Researcher: The target is odorant-binding protein 13 from Ditrysia: MCWKQFLFIVFICGSHALSRQQLRKTGNIMKKSCMGKIKDVTEEQVAAATIGQFIEDKNVMCYLACIYQLSGLVKNGKFSYDAAIKQVDIMYPPDMKEAFKQSVTNCKGIADKYKDLCEVAFYITRCIYEDNPSNFVV

The starting nanobody, numbered sequentially, is: DVQLVESGGGLVQPGGSLRLSCAASESTISRYVMAWYRQGPGEQRELVAVISYDGLTAYADSVKGRFTISRDNAKNMVYLLMSNLRPEDTAVYYCNRFFFGPWGQGTQVTVSS

Here is the predicted structure of the unmutated complex.
Amino acid sequence: MCWKQFLFIVFICGSHALSRQQLRKTGNIMKKSCMGKIKDVTEEQVAAATIGQFIEDKNVMCYLACIYQLSGLVKNGKFSYDAAIKQVDIMYPPDMKEAFKQSVTNCKGIADKYKDLCEVAFYITRCIYEDNPSNFVV
Amino acid sequence: DVQLVESGGGLVQPGGSLRLSCAASESTISRYVMAWYRQGPGEQRELVAVISYDGLTAYADSVKGRFTISRDNAKNMVYLLMSNLRPEDTAVYYCNRFFFGPWGQGTQVTVSS
């Protein structure tokens, strides 16, 4: 059974995948590291983002940017559409790939509207959720 | 596809240091977030450290401050410098692309007096 992703965290399925427990532990390490780097972000704010409640707070935005950097979605300080599409192709099961890639494609123009990576990460994540909330299915 | 070979493990006393190396068969690791994992006796494999393209790192709490992940994209290498080693660090250590299997053979680290 495949593990579905919240907050744009990589979804892994099949014999090449980490177990659900390993994925949960990995996500917690990334969360703790990024909360340590963005010291004023709160557990409540992070938890809200995981269920599609995007509080417009700079600390939440920069927390998401940190997650994007660790996930390989940022190259030379900028969101990479090509990296995001490649990561979906590698990590997502076939029945979810095309919908998720379509949402990334629909939202990629947001990267051109903001200079601040924190805002880019936040508004892209919100756009992907609003485009298809099933990308974040619990 | 990318083949990854871990090396540098061995027997070391508590408080000692080791440097693990991860060699890729292709010059493409610059395109991936890279990670070290470990599996201790009777335990599940766990993430130890991760390093992004541009060098942003994250560490498991159990190794933070003692281990350092680094990469040399020109040499297609990833490293794990392990300092102040403890018996609980005893494990087989694996290098891989972040979130990706399959797994290699790994390199055994044994911390014992």
């Amino acid at each position: 059974m495949c593990w579905k992703q919240f907050l744009f965290i990589v979804f892994i399925c099949g014999s090449h995948a980490l177990s659900r427990q390993q994925l949960r532990k990995t996500g917690n390490i990334m969360k703790k590291s990024c909360m340590g780097k963005i010291k004023d972000v709160t557990e409540e704010q992070v938890a809200a983002a995981t269920i599609g409640q995007f509080i417009e707070d700079k600390n939440v935005m920069c927390y998401l940017a940190c997650i994007y950097q660790l996930s390989g979605l940022v190259k030379n300080g900028k969101f990479s559409y090509d990296a995001a599409i490649k990561q979906v192709d590698i990590m997502y099961p076939p029945d979810m790939k095309e919908a998720f890639k379509q949402s990334v494609t629909n939202c990629k123009g947001i990267a051109d509207k903001y200079k601040d990576l924190c805002e880019v990460a936040f508004y892209i994540t919100r756009c992907i959720y609003e485009d298809n909330p099933s990308n974040f299915v619990v | 596809d990318v083949q990854l070979v871990e090396s540098g493990g061995g027997l070391v006393q508590p408080g000692g240091s080791l440097r693990l190396s991860c060699a890729a068969s292709e010059s493409t690791i610059s395109r991936y977030v890279m990670a070290w994992y470990r599996q201790g006796p009777g335990e599940q494999r766990e993430l130890v450290a991760v390093i992004s393209y541009d060098g942003l790192t994250a560490y498991a709490d159990s190794v933070k401050g003692r281990f350092t992940i680094s990469r040399d994209n020109a040499k297609n290498m990833v490293y794990l410098l392990m300092s102040n080693l403890r018996p609980e660090d005893t494990a087989v250590y694996y290098c891989n692309r972040f979130f990706f299997g399959p797994w290699g053979q790994g390199t055994q680290v044994t911390v014992s007096s």

Modeller: All structures and binding changes here are computational predictions, not observations.

Researcher: The first trial is V50→F, in the binder's CDR2. What happens?

Modeller: It is expected to be a weaker binder. V50 only grazes target L70. Phenylalanine packs against L70 and M30, but binder F98 loses M30, so the ring may be displacing a useful neighbor.

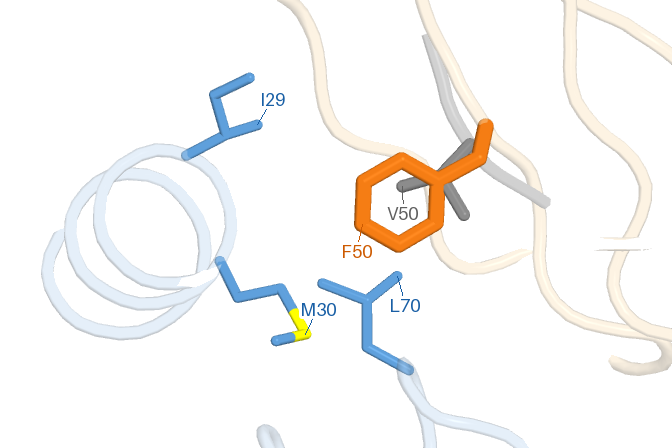
V50→F near target I29, M30 and L70, with the old side chain gray, the new one orange and target residues blue. These views use one predicted model apiece and draw its polar contacts as dashes; the description keeps to bonds found in a majority of the models.

Researcher: What about Y53→S, also in CDR2?

Modeller: The calculation has no preference. Tyrosine lies against target G72 and V74 and hydrogen-bonds to the G72 backbone, whereas serine makes no lasting contact. New hydrogen bonds, from binder R31's backbone to target K75 and binder D54 to target Q69, may compensate.

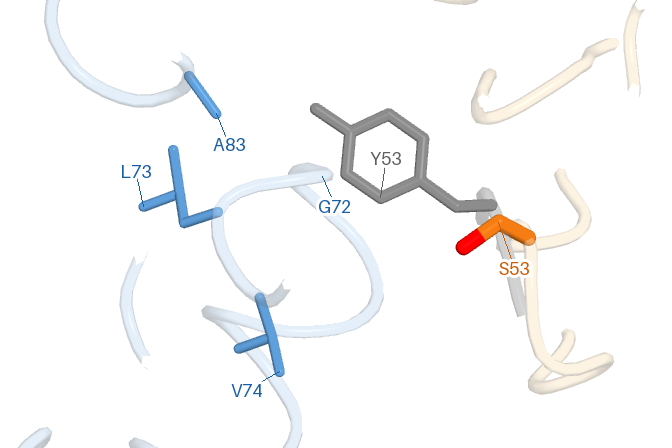
Y53→S with target G72, L73, V74 and A83.

Researcher: And A58→G, further along CDR2?

Modeller: The calculation disfavors it. Alanine's methyl rests on target L70, while glycine merely skims target I29, S33 and L70. Binder A60 gains contact with I29, but that apparently cannot replace the methyl.

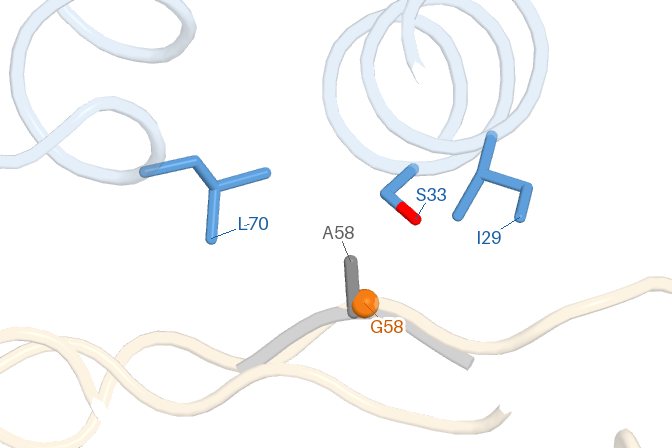
A58→G with target I29, S33 and L70.

Researcher: How does G101→Q fare in CDR3?

Modeller: Predicted binding is about the same. Both residues only brush target H16, so the added amide finds no steady partner.

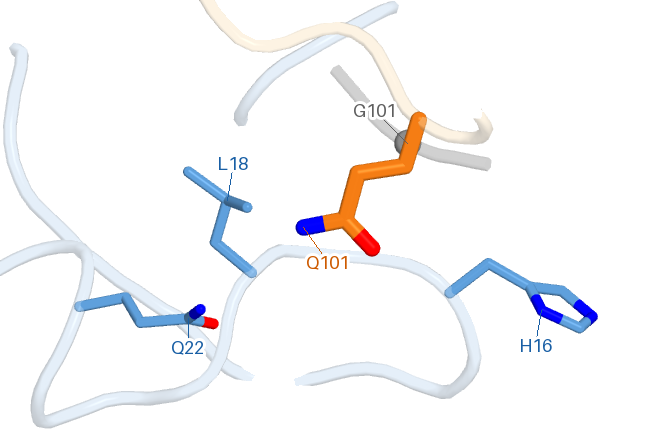
G101→Q with target H16, L18 and Q22.

Researcher: What does F98→P do in that loop?

Modeller: A weaker binder is expected. Phenylalanine packs against target T26 and M30, and proline holds neither. Binder Y53 and D54 gain hydrogen bonds, but losing the aromatic surface, and perhaps constraining the loop, seems to matter more.

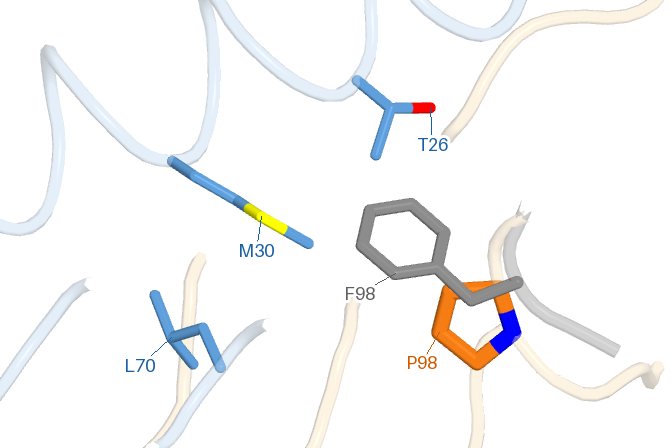
F98→P with target T26, M30 and L70.

Researcher: Back at binder position 101, what about G101→Y?

Modeller: It is neither favored nor disfavored. Tyrosine reaches target S15 and binder D54 bonds to target Q69, while binder L47 loses target T26. Position 101 appears tolerant, with neither replacement offering an advantage.

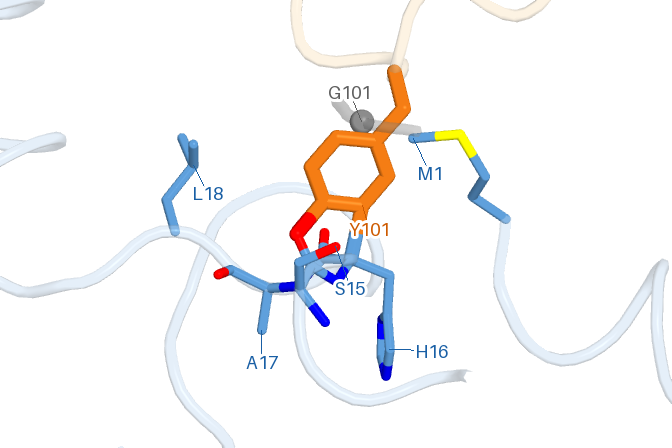
G101→Y with target M1, S15, H16, A17 and L18.

Researcher: And F99→H, in CDR3?

Modeller: Expected binding hardly changes. Phenylalanine contacts target V10, I12, T26 and M91, and the smaller, more polar ring keeps only T26 and M91. Binder A60 also picks up target I29. The V10 and I12 contacts seem dispensable.

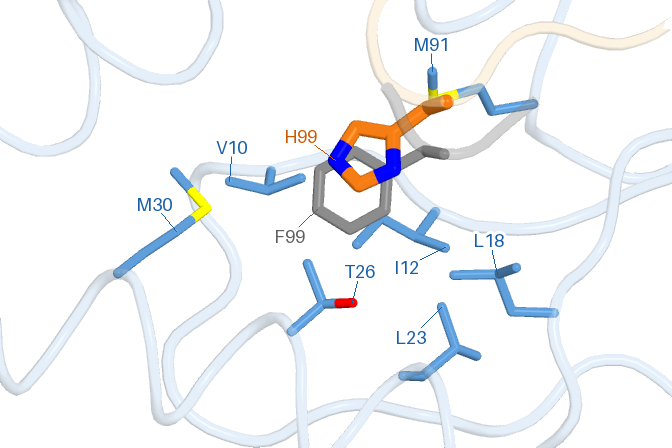
F99→H with target V10, I12, L18, L23, T26, M30 and M91.

Researcher: What comes of V33→Y, in CDR1?

Modeller: The calculation strongly disfavors it. Valine lightly touches target L70, S71 and G72, and with tyrosine the complex cannot be placed reliably. The ring is probably too bulky so close to that stretch.

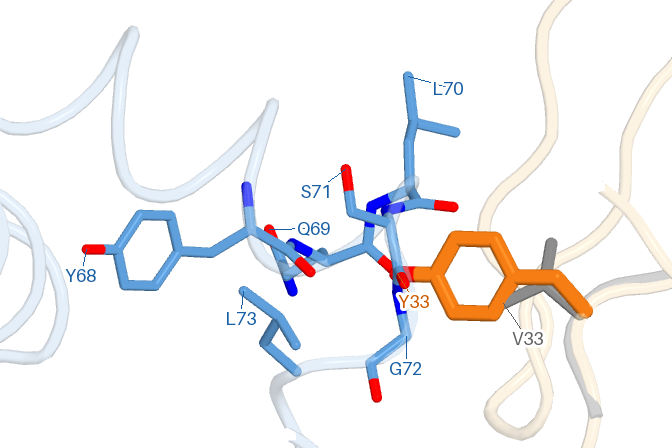
V33→Y, laid onto the earlier design's pose, with target Y68 through L73.

Researcher: How about A58→N in CDR2?

Modeller: It is expected to be a much weaker binder. Alanine's packing on target L70 gives way to an uncertain binding arrangement. Together with the glycine result, this suggests a snug spot for a small nonpolar group.

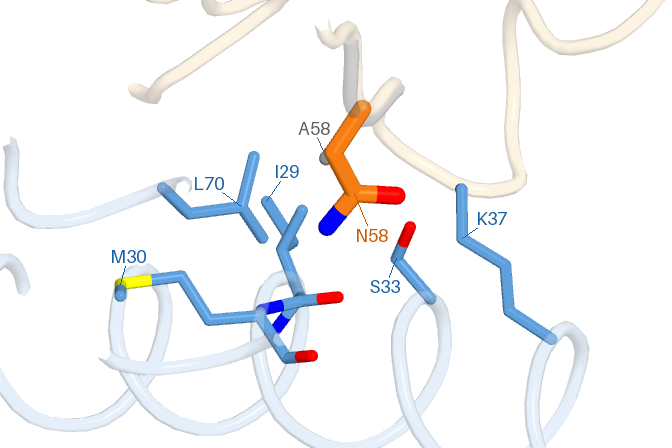
A58→N, laid onto the earlier design's pose, with target I29, M30, S33, K37 and L70.

Researcher: What does R31→D do in CDR1?

Modeller: It is expected to be a stronger binder, and becomes the running best. Arginine has no stable target contact, aspartate just grazes target K75, and binder F99 loses target V10, so contacts explain little. A negative charge may better suit the target's nearby K75 and K86, though no salt bridge appears.

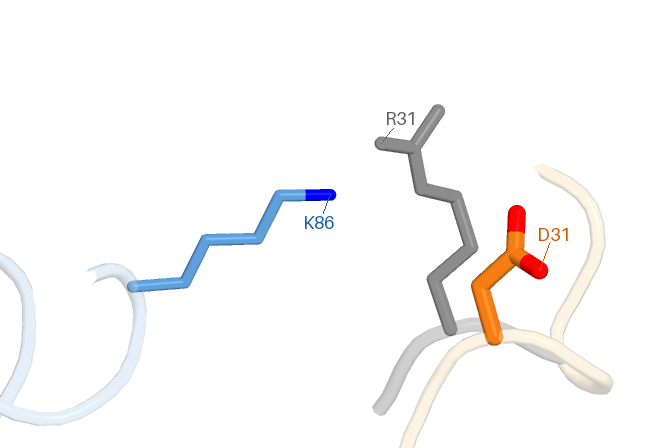
R31→D with target K86.

Researcher: With D31 carried forward, what about L56→G in CDR2?

Modeller: This replacement is disfavored against the running best. Leucine packs on target K37, Q69 and L70, whereas glycine only skims K37 and L70. Binder D61 gains packing on target K32, but the lost hydrophobic bulk probably outweighs it.

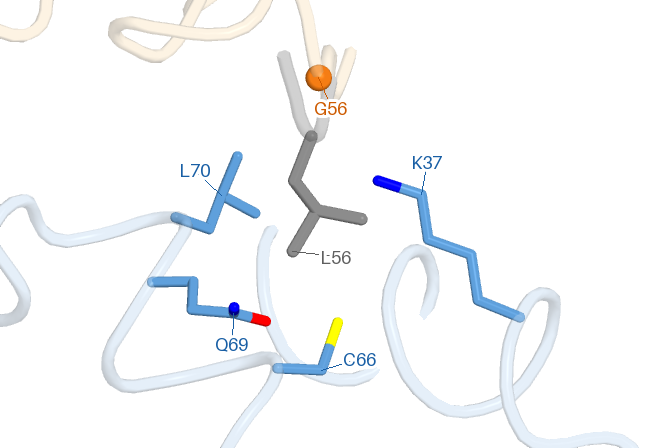
L56→G with target K37, C66, Q69 and L70.

Researcher: And S52→N, in the same loop?

Modeller: The prediction stays about level. Serine lightly touches target Q69 and L70, and asparagine hydrogen-bonds to the Q69 backbone. The cost of taking the amide out of water may cancel that gain.

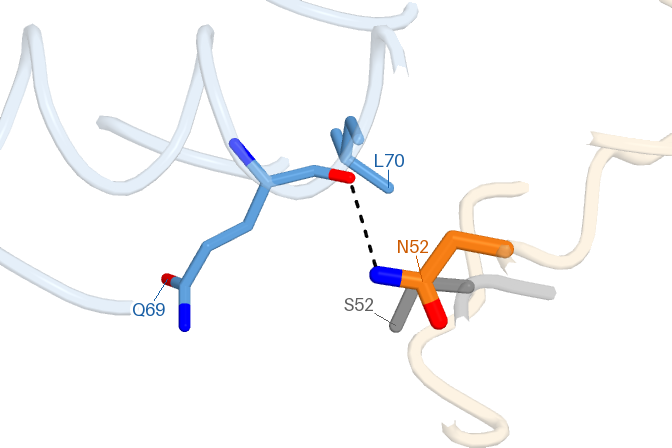
S52→N with target Q69 and L70.

Researcher: How does A58→N fare with D31 present?

Modeller: Again, a far weaker binder is expected. Alanine sits against target L70, while asparagine yields no trustworthy arrangement. The larger, polar side chain seems ill-suited here in either background.

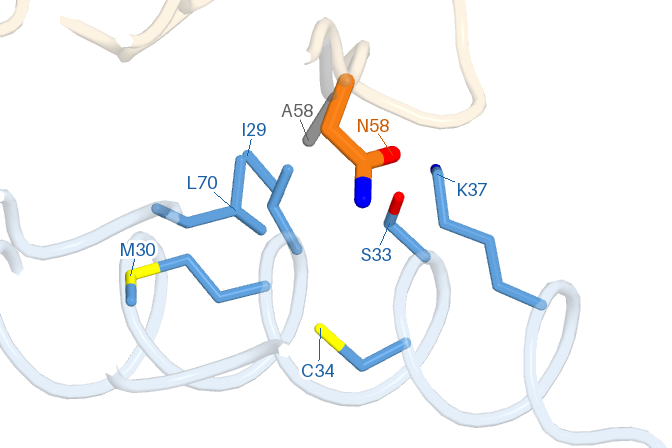
A58→N, laid onto the earlier design's pose, with target I29, M30, S33, C34, K37 and L70.

Researcher: What about S52→Y in CDR2?

Modeller: It is heavily disfavored by the calculation. Serine's light contact with target Q69 and L70 is replaced by a complex too uncertain to interpret. Since asparagine is tolerated, there may be room for a modest side chain but not a ring.

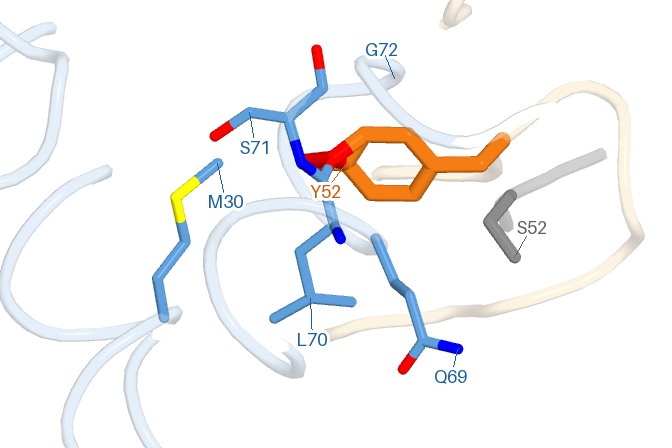
S52→Y with target M30 and Q69 through G72.

Researcher: Returning to CDR1, what does V33→Q do?

Modeller: Predicted binding is essentially unchanged. Valine brushes target Q69 through G72, and glutamine brushes only L70 and G72. Binder Y53 loses its hydrogen bond and packing with G72, at no apparent net cost.

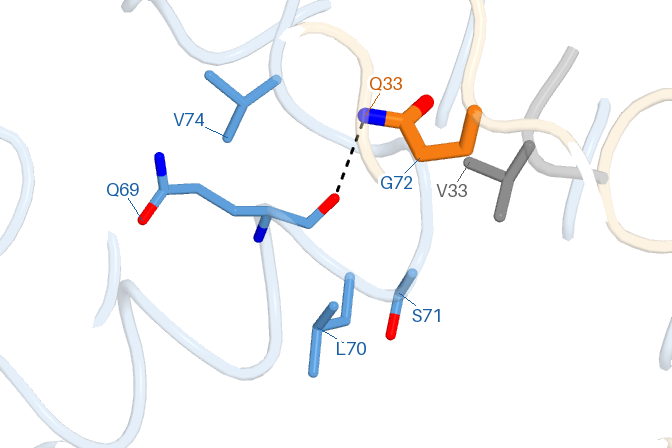
V33→Q with target Q69 through G72 and V74.

Researcher: And V33→S?

Modeller: The calculation favors it, making it the running best. Where valine only brushes the target, serine hydrogen-bonds to the backbone of Q69 and L70. Binder F98 gains packing on L70, and binder Y53 trades target G72 for a hydrogen bond to the G77 backbone. This holds despite binder R97 approaching the like-charged target K86. A short hydroxyl probably fits where tyrosine is too large and flexible glutamine finds no bond.

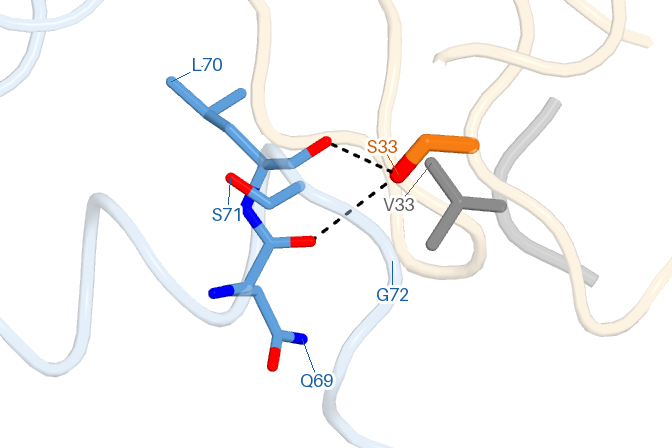
V33→S with target Q69 through G72.

Researcher: Which design is best overall?

Modeller: R31→D/V33→S, which is expected to be a much stronger binder than the starting nanobody and has a confidently modelled interface: DVQLVESGGGLVQPGGSLRLSCAASESTISDYSMAWYRQGPGEQRELVAVISYDGLTAYADSVKGRFTISRDNAKNMVYLLMSNLRPEDTAVYYCNRFFFGPWGQGTQVTVSS

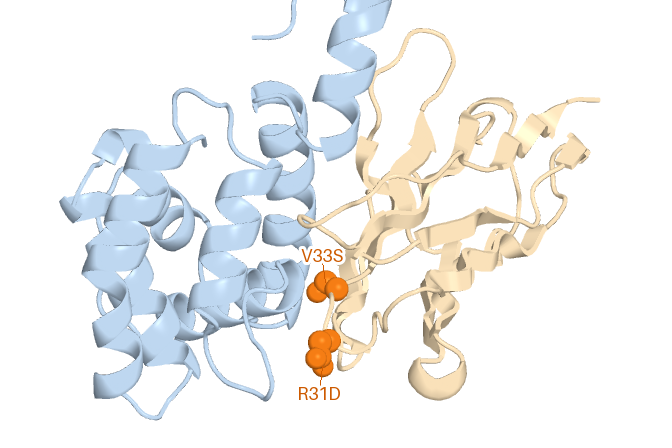
The whole final complex, with the target pale blue, the binder pale orange and side chains that differ from the start as orange spheres.

Researcher: What does this target want from a binder?

Modeller: The predictions favor nonpolar packing around target M30 and L70, with a short polar group reaching the nearby backbone. On the binder, that means aromatic F98, hydrophobic L56, small A58 and serine at 33. Aspartate is preferred to arginine at 31, possibly because of the target's lysines.

Binder F99 and F100 extend the modelled packing toward target Q87, I90 and M91, though histidine is tolerated at 99. In the framework, L47 packs on target T26 and I29, and D61 forms a salt bridge with target K32, but no replacement tests these two or F100. Binder positions 53 and 101 appear forgiving.

The calculation argues against aromatic rings at binder positions 33, 50 and 52, glycine at 56 or 58, asparagine at 58 and proline at 98.